A phenylalanine on the face of a helix, with further aromatic side chains close by, is the most distinctive residue of the site studied here. The target is a GIY-YIG nuclease family protein from Ramlibacter sp. WS9, possibly a single domain of it, and the binder is a nanobody. All structures and binding outcomes are predictions drawn from computer models of the interface, not measurements.

Target sequence: MASVTPYWLYLLECEGGVYYAGIALDVEQRFFQHVFGLGAKFTRSRPPLRVLAAREYLSKGDALRAELRLKALPRSSKLGFFEVEAKTRLA

Starting nanobody: QVQLQESGGGLVQAGGSLRLSCAVSGIIFSRKYMYWYRQAPGKQRELVAIITPSGRTGYADSAKGRFTISRDNTKNTVYLQMDNLKPEDTAVYYCNAVEGSDRYWGQGTQVTVSS

A model of the two together, with the target as the first chain:
């Protein structure tokens, strides 16, 4: 039986109060890449301040689908996504 | 109110070592990301090292292998151990914390490395 590689969906708070979302195998390692300017173009201009939330998914595909849903939400709803997504999966 | 106070700077010969400390109050220290920055004369402030609440660490390329950030949550203190110092490490070193959406800075401590 092939093992499934979990991926994490994560949300960063960046300078100026803006959010950045992504997926990674290791959220803290990816956060460091962003902080030191080795991440995305967006986070080079708006350095991240901290990881606000992260949620593990069973596969990269699951994390990517969750990322699409998260990115479609208004800023005010993004943090709550991590709580609602967990409850939906358990139901 | 958030307060940060750096100490441990000074004059050292190239190849030498210094240990910087930053005492922090007014926040729940164990839950905070802590940072060390430095600013050399005529240059922009640059990030040197970061430590997460869980103790994971990250470093600028210029610091990797020579500097070690650590924290002691019982003393609300973050440290920067600097080994094999070079003249280009000469700068004012600042510790930094984020509370809410704001960055808080200490007054800085001068590190001067002579050749």
């Amino acid at each position: 039986m092939a093992s499934v590689t979990p991926y994490w969906l994560y949300l960063l708070e960046c300078e100026g109060g803006v959010y950045y979302a992504g997926i990674a195998l290791d959220v803290e390692q990816r956060f460091f890449q962003h902080v030191f300017g080795l991440g995305a173009k967006f986070t080079r201009s708006r350095p991240p301040l901290r990881v606000l939330a992260a949620r593990e998914y069973l596969s990269k595909g699951d994390a990517l689908r969750a990322e699409l849903r998260l990115k479609a939400l208004p800023r005010s709803s993004k943090l709550g996504f991590f709580e609602v997504e967990a409850k939906t999966r358990l139901a | 109110q958030v307060q940060l106070q750096e100490s441990g700077g000074g004059l050292v010969q190239a190849g030498g070592s210094l240990r910087l400390s930053c005492a922090v109050s007014g926040i729940i220290f164990s839950r905070k990301y802590m940072y060390w920055y430095r600013q050399a004369p005529g240059k922009q402030r640059e990030l040197v090292a970061i430590i997460t609440p869980s103790g994971r660490t990250g470093y600028a390329d210029s610091a990797k292998g020579r500097f070690t950030i650590s924290r002691d949550n019982t003393k609300n203190t973050v440290y920067l151990q600097m080994d094999n110092l070079k003249p280009e490490d000469t700068a004012v070193y600042y510790c930094n914390a984020v509370e809410g959406s704001d960055r808080y800075w200490g007054q800085g401590t001068q590190v001067t490395v002579s050749s």

Numbering runs sequentially along each chain rather than following an antibody scheme. The phenylalanine is target Phe32, which shares its helix with Glu28, Phe31, Val35 and Phe36. Beside the helix lie a strand carrying Leu49, Arg50 and Val51, and the acidic Glu13, Glu15 and Asp26. Every replacement is made in the binder, on the best design so far.

## Variant 1: S101P

Binder Ser101, in CDR3, hydrogen-bonds to target Glu13. In the S101P variant, predicted recognition of the target is intact. Proline gives up the bond and only grazes target Leu49, suggesting that the bond contributes little. The starting design is retained.

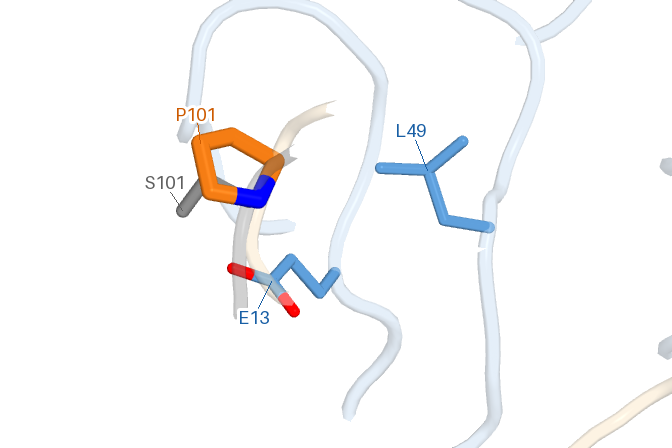
S101P with target Glu13 and Leu49; in all close-ups the old side chain is gray, the new one orange and the target's residues blue. In every panel, a dashed line is a polar contact in that particular model; the text goes by what most predictions agree on, which may be fewer bonds.

## Variant 2: G58S

Binder Gly58, in CDR2, lies at the fringe of target Phe32 and Phe36. What G58S produces is tighter predicted binding. Serine rests against Phe32, probably filling a small space that glycine leaves empty. G58S is carried forward.

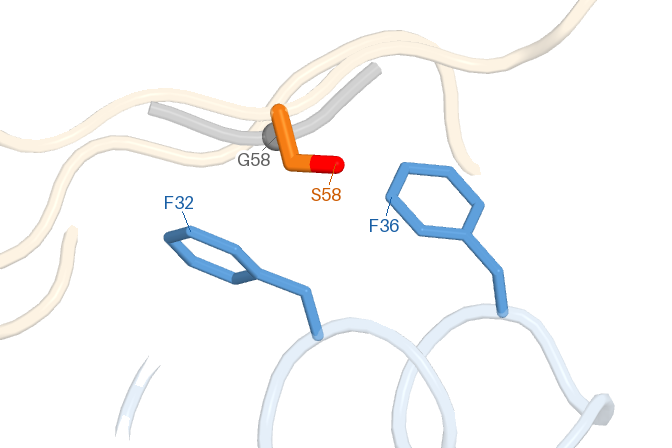
G58S with target Phe32 and Phe36.

## Variant 3: S54E and R103K

Binder Ser54, in CDR2, hydrogen-bonds to target Glu28. In CDR3, Arg103 forms a salt bridge with target Glu15, bonds to the Pro48 backbone and lies against Leu49. Should the binder carry S54E and R103K, its affinity is expected to fall sharply. No reliable pose emerges. Glutamate may repel Glu28, and lysine may not reproduce arginine's spread of hydrogen bonds. Neither is kept.

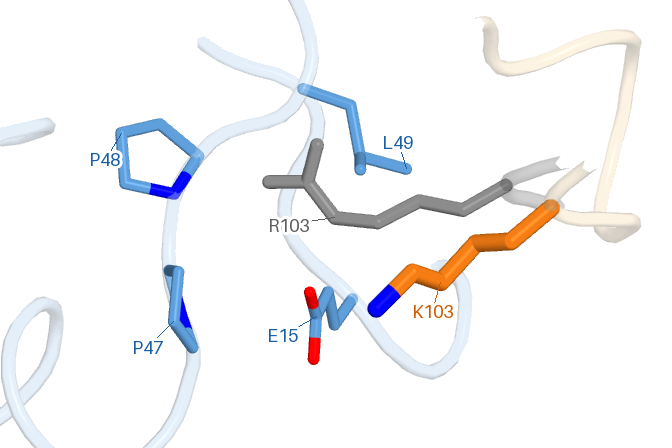
R103K, laid onto the earlier design's pose, with target Glu15, Pro47, Pro48 and Leu49.

## Variant 4: I50T and T57I

In CDR2, binder Ile50 nestles among target Phe31, Phe32, Val35 and Phe36, while Thr57 skims Phe32. The binder bearing I50T and T57I is predicted to stick far worse than the best design so far. Thr50 reaches only Phe32, and Ile57 stays marginal. Lost hydrophobic coverage at position 50 is the likelier cause, though it is not tested alone. Both are dropped.

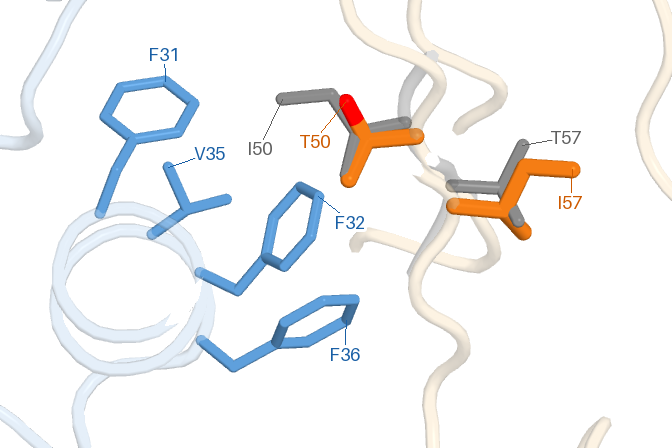
I50T and T57I with target Phe31, Phe32, Val35 and Phe36.

## Variant 5: R56K and R103L

Binder Arg56, in CDR2, forms salt bridges with target Asp26 and Glu28 and leans on Glu28 and Phe32. Arg103 engages target Glu15, Pro48 and Leu49. The R56K and R103L pair seems to hurt predicted binding badly. The model cannot place this binder with confidence. Leucine cannot pair with Glu15, and the shorter lysine may fail to span Asp26 and Glu28. The pair is discarded.

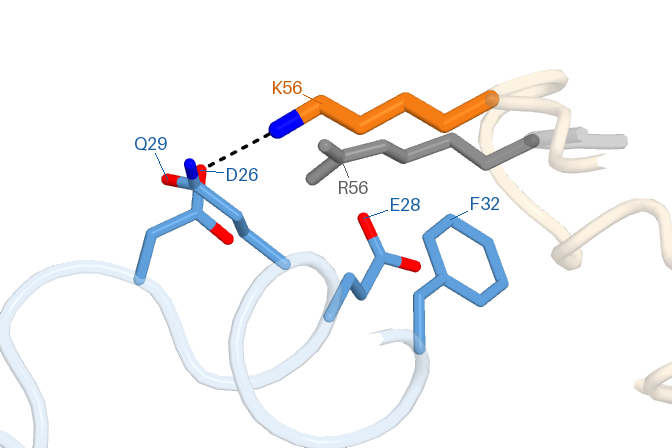
R56K with target Asp26, Glu28, Gln29 and Phe32.

## Variant 6: S54V and R56S

Binder Ser54 and Arg56 both engage target Glu28, and Arg56 also reaches Asp26 and Phe32. With S54V and R56S, modelled recognition of the target is much poorer. Val54 makes no lasting contact. Ser56 hydrogen-bonds to Glu28, but a neutral hydroxyl is probably a poor substitute for arginine's salt bridges and packing. Neither is retained.

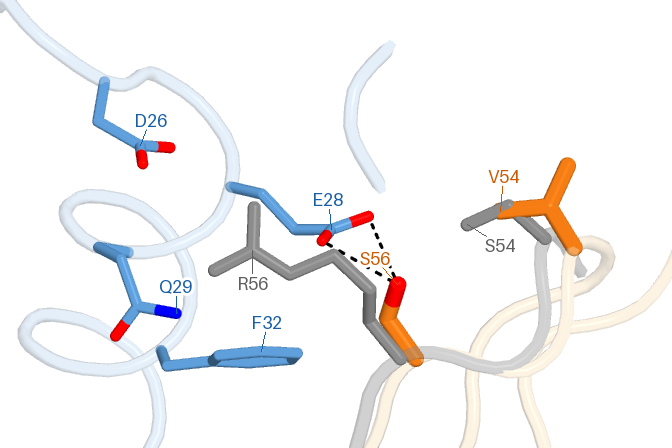
R56S and S54V with target Asp26, Glu28, Gln29 and Phe32.

## Variant 7: Y33N and S101P

Binder Tyr33, in CDR1, lies against target Phe31 and Arg50 and hydrogen-bonds to the Val51 backbone. Ser101 now only brushes target Glu13, Gly17 and Leu49. What Y33N and S101P produce is far weaker predicted binding. The pose becomes uncertain. Since S101P alone is neutral in variant 1, suspicion falls on the loss of the tyrosine, which links the target's helix and strand. The variant is set aside.

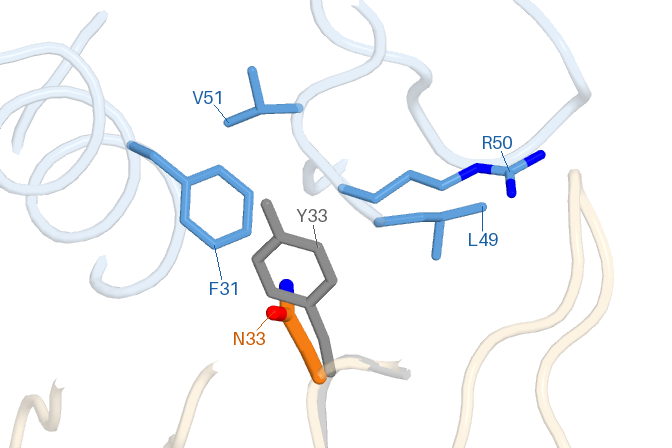
Y33N, laid onto the earlier design's pose, with target Phe31, Leu49, Arg50 and Val51.

## Variant 8: R56K and R103Q

Binder Arg56 pairs with target Asp26 and Glu28, and Arg103 with Glu15. Should the binder carry R56K and R103Q, its computed affinity will fall. Lys56 still touches target Glu28 and Phe32, and Gln103 touches Leu49, but the salt bridges are gone, so positive charge alone seems insufficient at position 56. The milder loss than in variant 5 suggests that glutamine suits position 103 better than leucine. Neither replacement is kept.

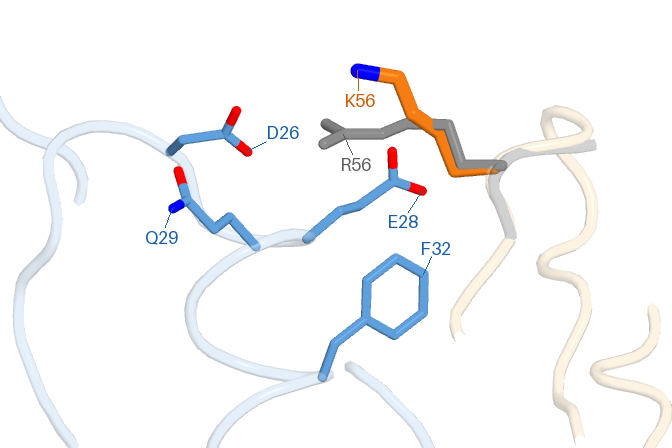
R56K with target Asp26, Glu28, Gln29 and Phe32.

## Variant 9: Y35F and V98T

Binder Tyr35, in CDR1, hydrogen-bonds to the backbone of target Leu49, and Val98, in CDR3, rests on the same residue. The binder bearing Y35F and V98T is predicted to stick better than the best design so far. Phe35 loses the bond and lightly touches target Val35 and Leu49, while Thr98 preserves the Leu49 packing. These contacts do not explain the gain. Both replacements are carried forward.

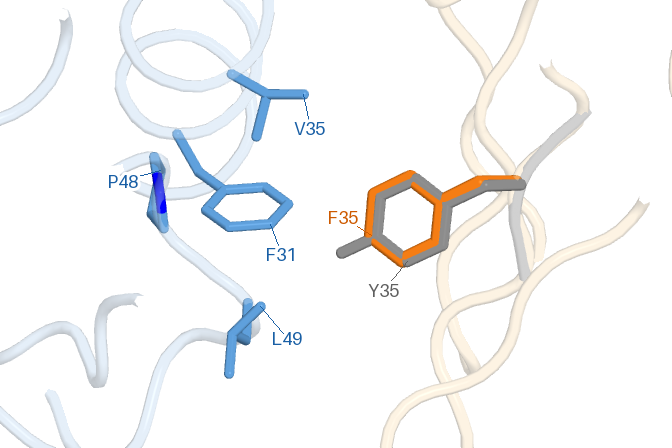
Y35F with target Phe31, Val35, Pro48 and Leu49.

## Variant 10: S58T and Y59L

In CDR2, binder Ser58 sits against target Phe32, and Tyr59 has slight contact with Phe36. The S58T and Y59L pair seems to hurt considerably in the prediction. No dependable pose is found. Threonine's extra methyl group may crowd Phe32, or removing the tyrosine may unsettle the binder's own structure. Both are dropped.

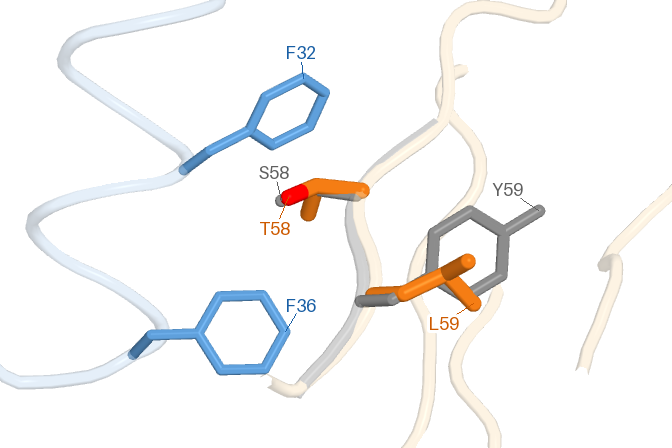
S58T and Y59L, laid onto the earlier design's pose, with target Phe32 and Phe36.

## Variant 11: K32N and T57S

Binder Lys32, in CDR1, has no persistent contact with the target, and Thr57 skims target Phe32. In the K32N and T57S variant, predicted recognition is better. Asn32 and Ser57 make essentially the same contacts as the old residues, so the cause is unclear and may lie in loop shape or overall charge. Both are carried forward.

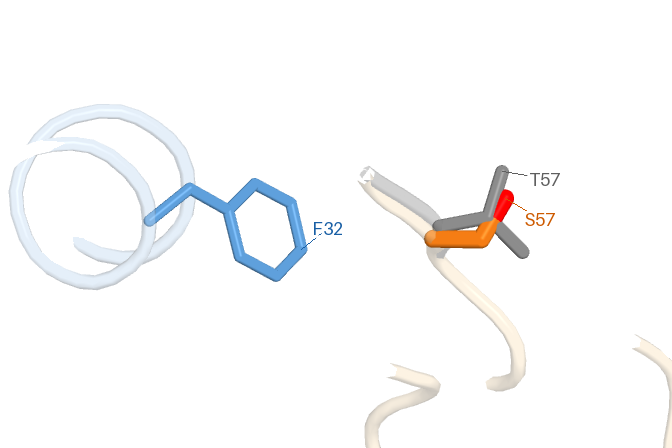
T57S with target Phe32.

## Variant 12: T52L and S101P

Binder Thr52, in CDR2, hydrogen-bonds to target Glu28 and lies against it and Phe32. Ser101 hovers near target Glu13, Gly16, Gly17 and Leu49. What T52L and S101P produce is tighter computed binding. Leu52 gives up the hydrogen bond but extends the packing to target Phe31, while Pro101 stays peripheral. Given the earlier neutrality of S101P, fuller coverage of the aromatic patch is the probable reason. Both are carried forward.

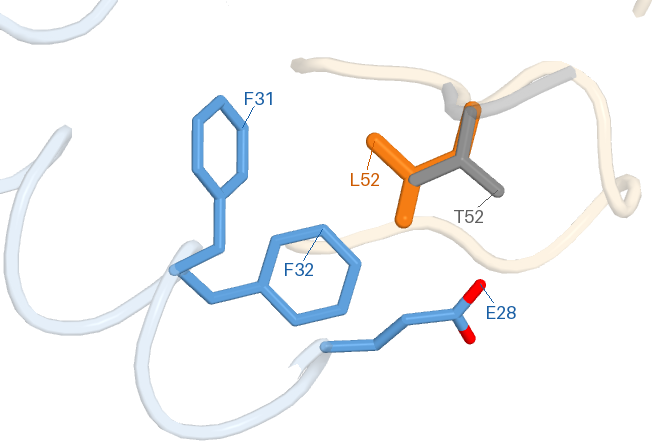
T52L with target Glu28, Phe31 and Phe32.

## Variant 13: S57T and S58V

Binder Ser57 grazes target Phe32, and Ser58 rests against it. Should the binder carry S57T and S58V, its affinity is predicted to drop steeply. Thr57 remains marginal. Val58 reaches target Phe36 as well as Phe32, but binder Ile50 loses target Phe31. A branched side chain at position 58 may push CDR2 out of place, which would also fit variant 10, although undoing T57S could contribute. Neither is kept.

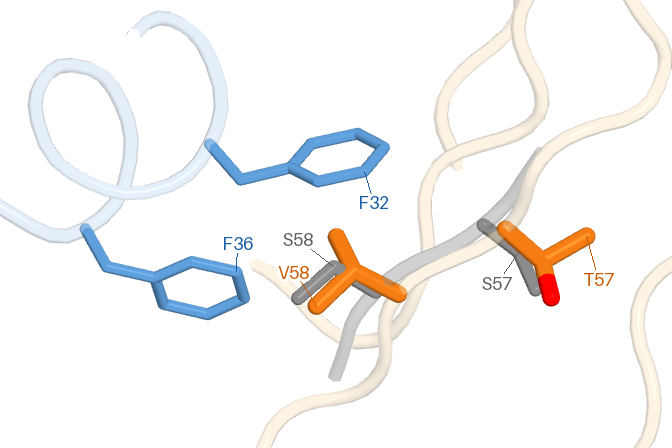
S58V and S57T with target Phe32 and Phe36.

## Variant 14: Y33R and S54A

Binder Tyr33 contacts target Phe31, Arg50 and Val51, and Ser54 bonds to target Glu28. The binder bearing Y33R and S54A is expected to stick far worse than the best design so far. The model settles on no trustworthy pose. Arg33 would bring positive charge next to target Arg50, and alanine cannot bond to Glu28, so either may be responsible. The pair is discarded.

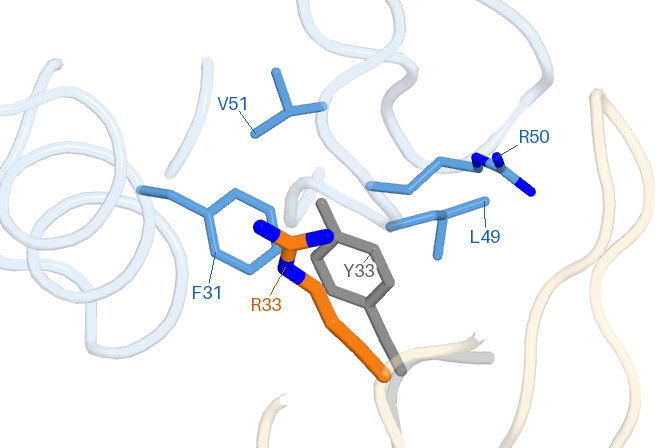
Y33R with target Phe31, Leu49, Arg50 and Val51.

## Variant 15: Y33H and R103A

Binder Tyr33 spans target Phe31, Arg50 and Val51, while Arg103 pairs with target Glu15 and covers Leu49. The Y33H and R103A pair seems to do major harm to predicted binding. His33 preserves the tyrosine's contacts, whereas Ala103 falls out of contact. Binder Thr98, which by now hydrogen-bonds to target Arg50, switches to the Leu49 backbone. This points toward the lost arginine without clearing the histidine. Both are dropped.

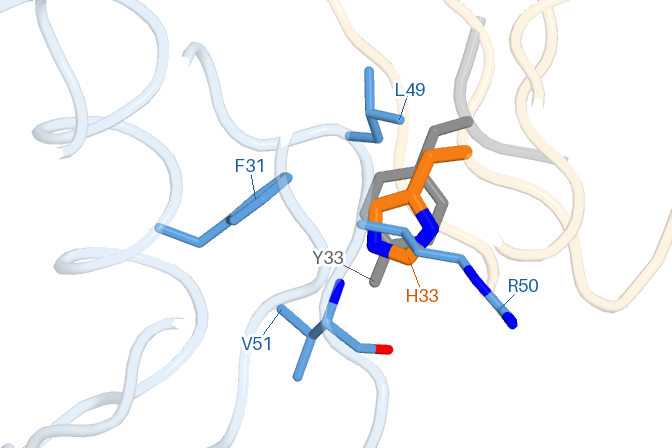
Y33H with target Phe31, Leu49, Arg50 and Val51.

## Variant 16: Y33N and S58G

Binder Tyr33 links target Phe31 to Arg50 and Val51, and Ser58 meets target Phe32. With Y33N and S58G, modelled recognition is poorer. Asn33 bonds to the target Leu49 backbone instead, and Gly58 only brushes Phe32 and Phe36. Binder Ser54 and Thr98 also lose their bonds to target Glu28 and Arg50, respectively, suggesting that the smaller side chains let the interface shift. Neither is retained.

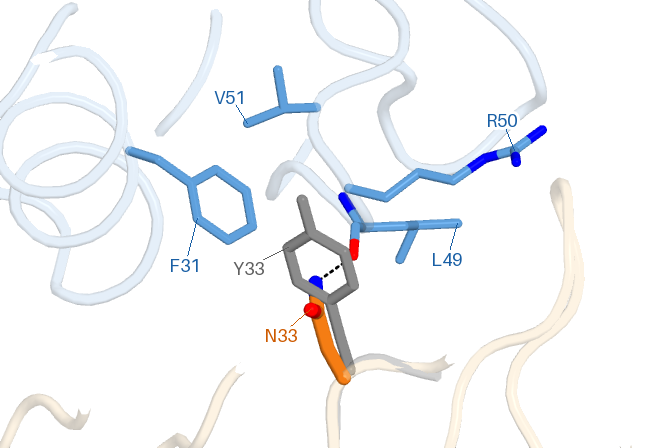
Y33N with target Phe31, Leu49, Arg50 and Val51.

## Variant 17: S58G and T98V

Binder Ser58 touches target Phe32, and Thr98 rests on target Leu49 while hydrogen-bonding to Arg50 through both side chain and backbone. What S58G and T98V produce is weaker predicted binding. Gly58 makes only faint contact, Val98 touches Leu49 and Arg50 without hydrogen bonds, and binder Ile50 loses target Val35. The result agrees with variant 2 and hints that the threonine hydroxyl is useful. The pair is set aside.

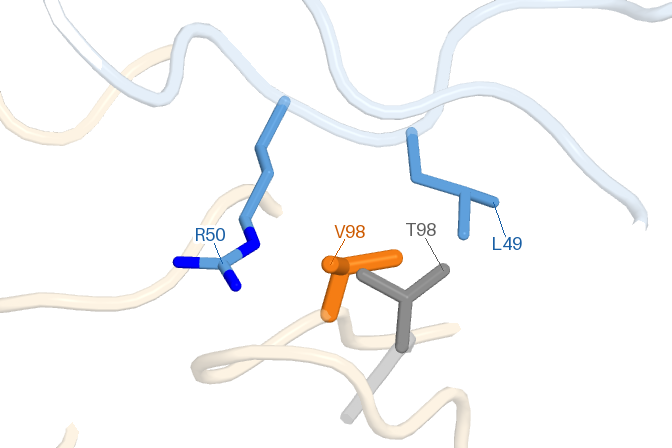
T98V with target Leu49 and Arg50.

## Variant 18: Y33N and T98V

Binder Tyr33 and Thr98 both contact target Arg50, with Tyr33 also reaching Phe31 and Val51, and Thr98 reaching Leu49. Should the binder carry Y33N and T98V, its computed affinity will fall. Asn33 bonds to the Leu49 backbone, Val98 retains only Leu49, and the backbone of binder Gly100 releases Arg50. A looser hold on this strand is the likely reason. Neither is kept.

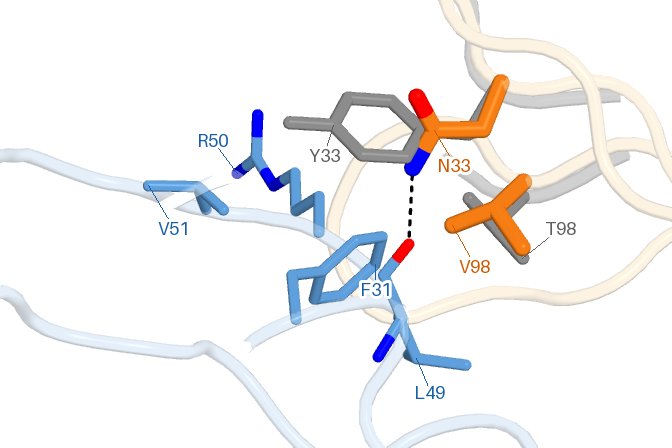
Y33N and T98V with target Phe31, Leu49, Arg50 and Val51.

## Variant 19: Y33T

Binder Tyr33 lies against target Phe31 and Arg50 and bonds to the Val51 backbone. The binder bearing Y33T is predicted to stick worse than the best design so far. Thr33 merely grazes target Leu49. This single replacement isolates the tyrosine's contribution: threonine has a hydroxyl but apparently lacks the reach and flat surface to join helix and strand. Tyr33 stays.

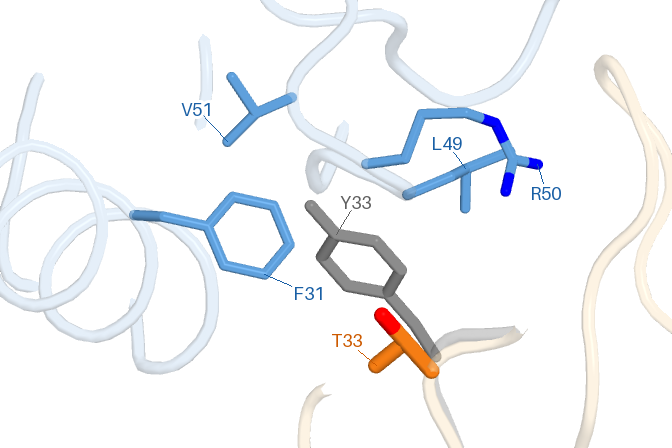
Y33T with target Phe31, Leu49, Arg50 and Val51.

## What the predictions favor

The best design overall is variant 12, which carries K32N, Y35F, T52L, T57S, G58S, V98T and S101P. It is predicted to bind far better than the starting nanobody, and its interface is modelled with confidence.

Final sequence: QVQLQESGGGLVQAGGSLRLSCAVSGIIFSRNYMFWYRQAPGKQRELVAIILPSGRSSYADSAKGRFTISRDNTKNTVYLQMDNLKPEDTAVYYCNATEGPDRYWGQGTQVTVSS

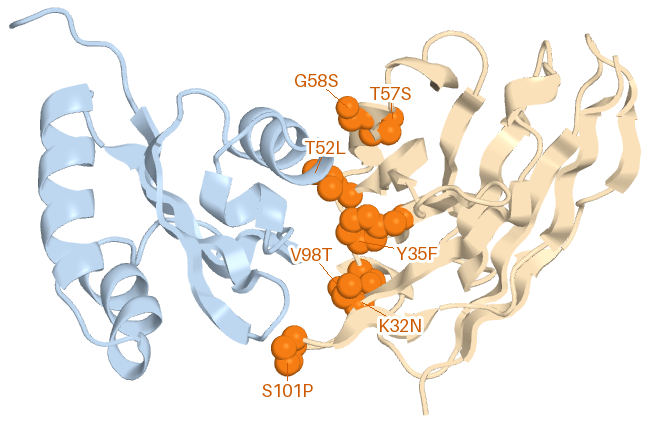
The final complex, with the target in pale blue, the binder in pale orange and the side chains that differ from the start as orange spheres.

Over target Phe31, Phe32, Val35 and Phe36, the predictions favor hydrophobic coverage from binder Ile50 and Leu52, with a small serine at position 58. Framework Leu47 and Ala60 complete this surface but are not varied.

At the acidic edges, they favor binder Arg56 against target Asp26 and Glu28, Ser54 bonding to Glu28, and Arg103 against Glu15, although the evidence comes entirely from paired replacements. Along the target's Leu49 to Val51 strand, they favor the ring and hydroxyl of binder Tyr33, with Thr98 and the Gly100 backbone bonding to target Arg50. The hydrogen bonds originally made by binder positions 35, 52 and 101 appear dispensable.

The predictions argue against shrinking binder position 33 or 50, placing glycine or a branched residue at 58, adding charges that match the neighboring target residue, and replacing either interface arginine, even with lysine.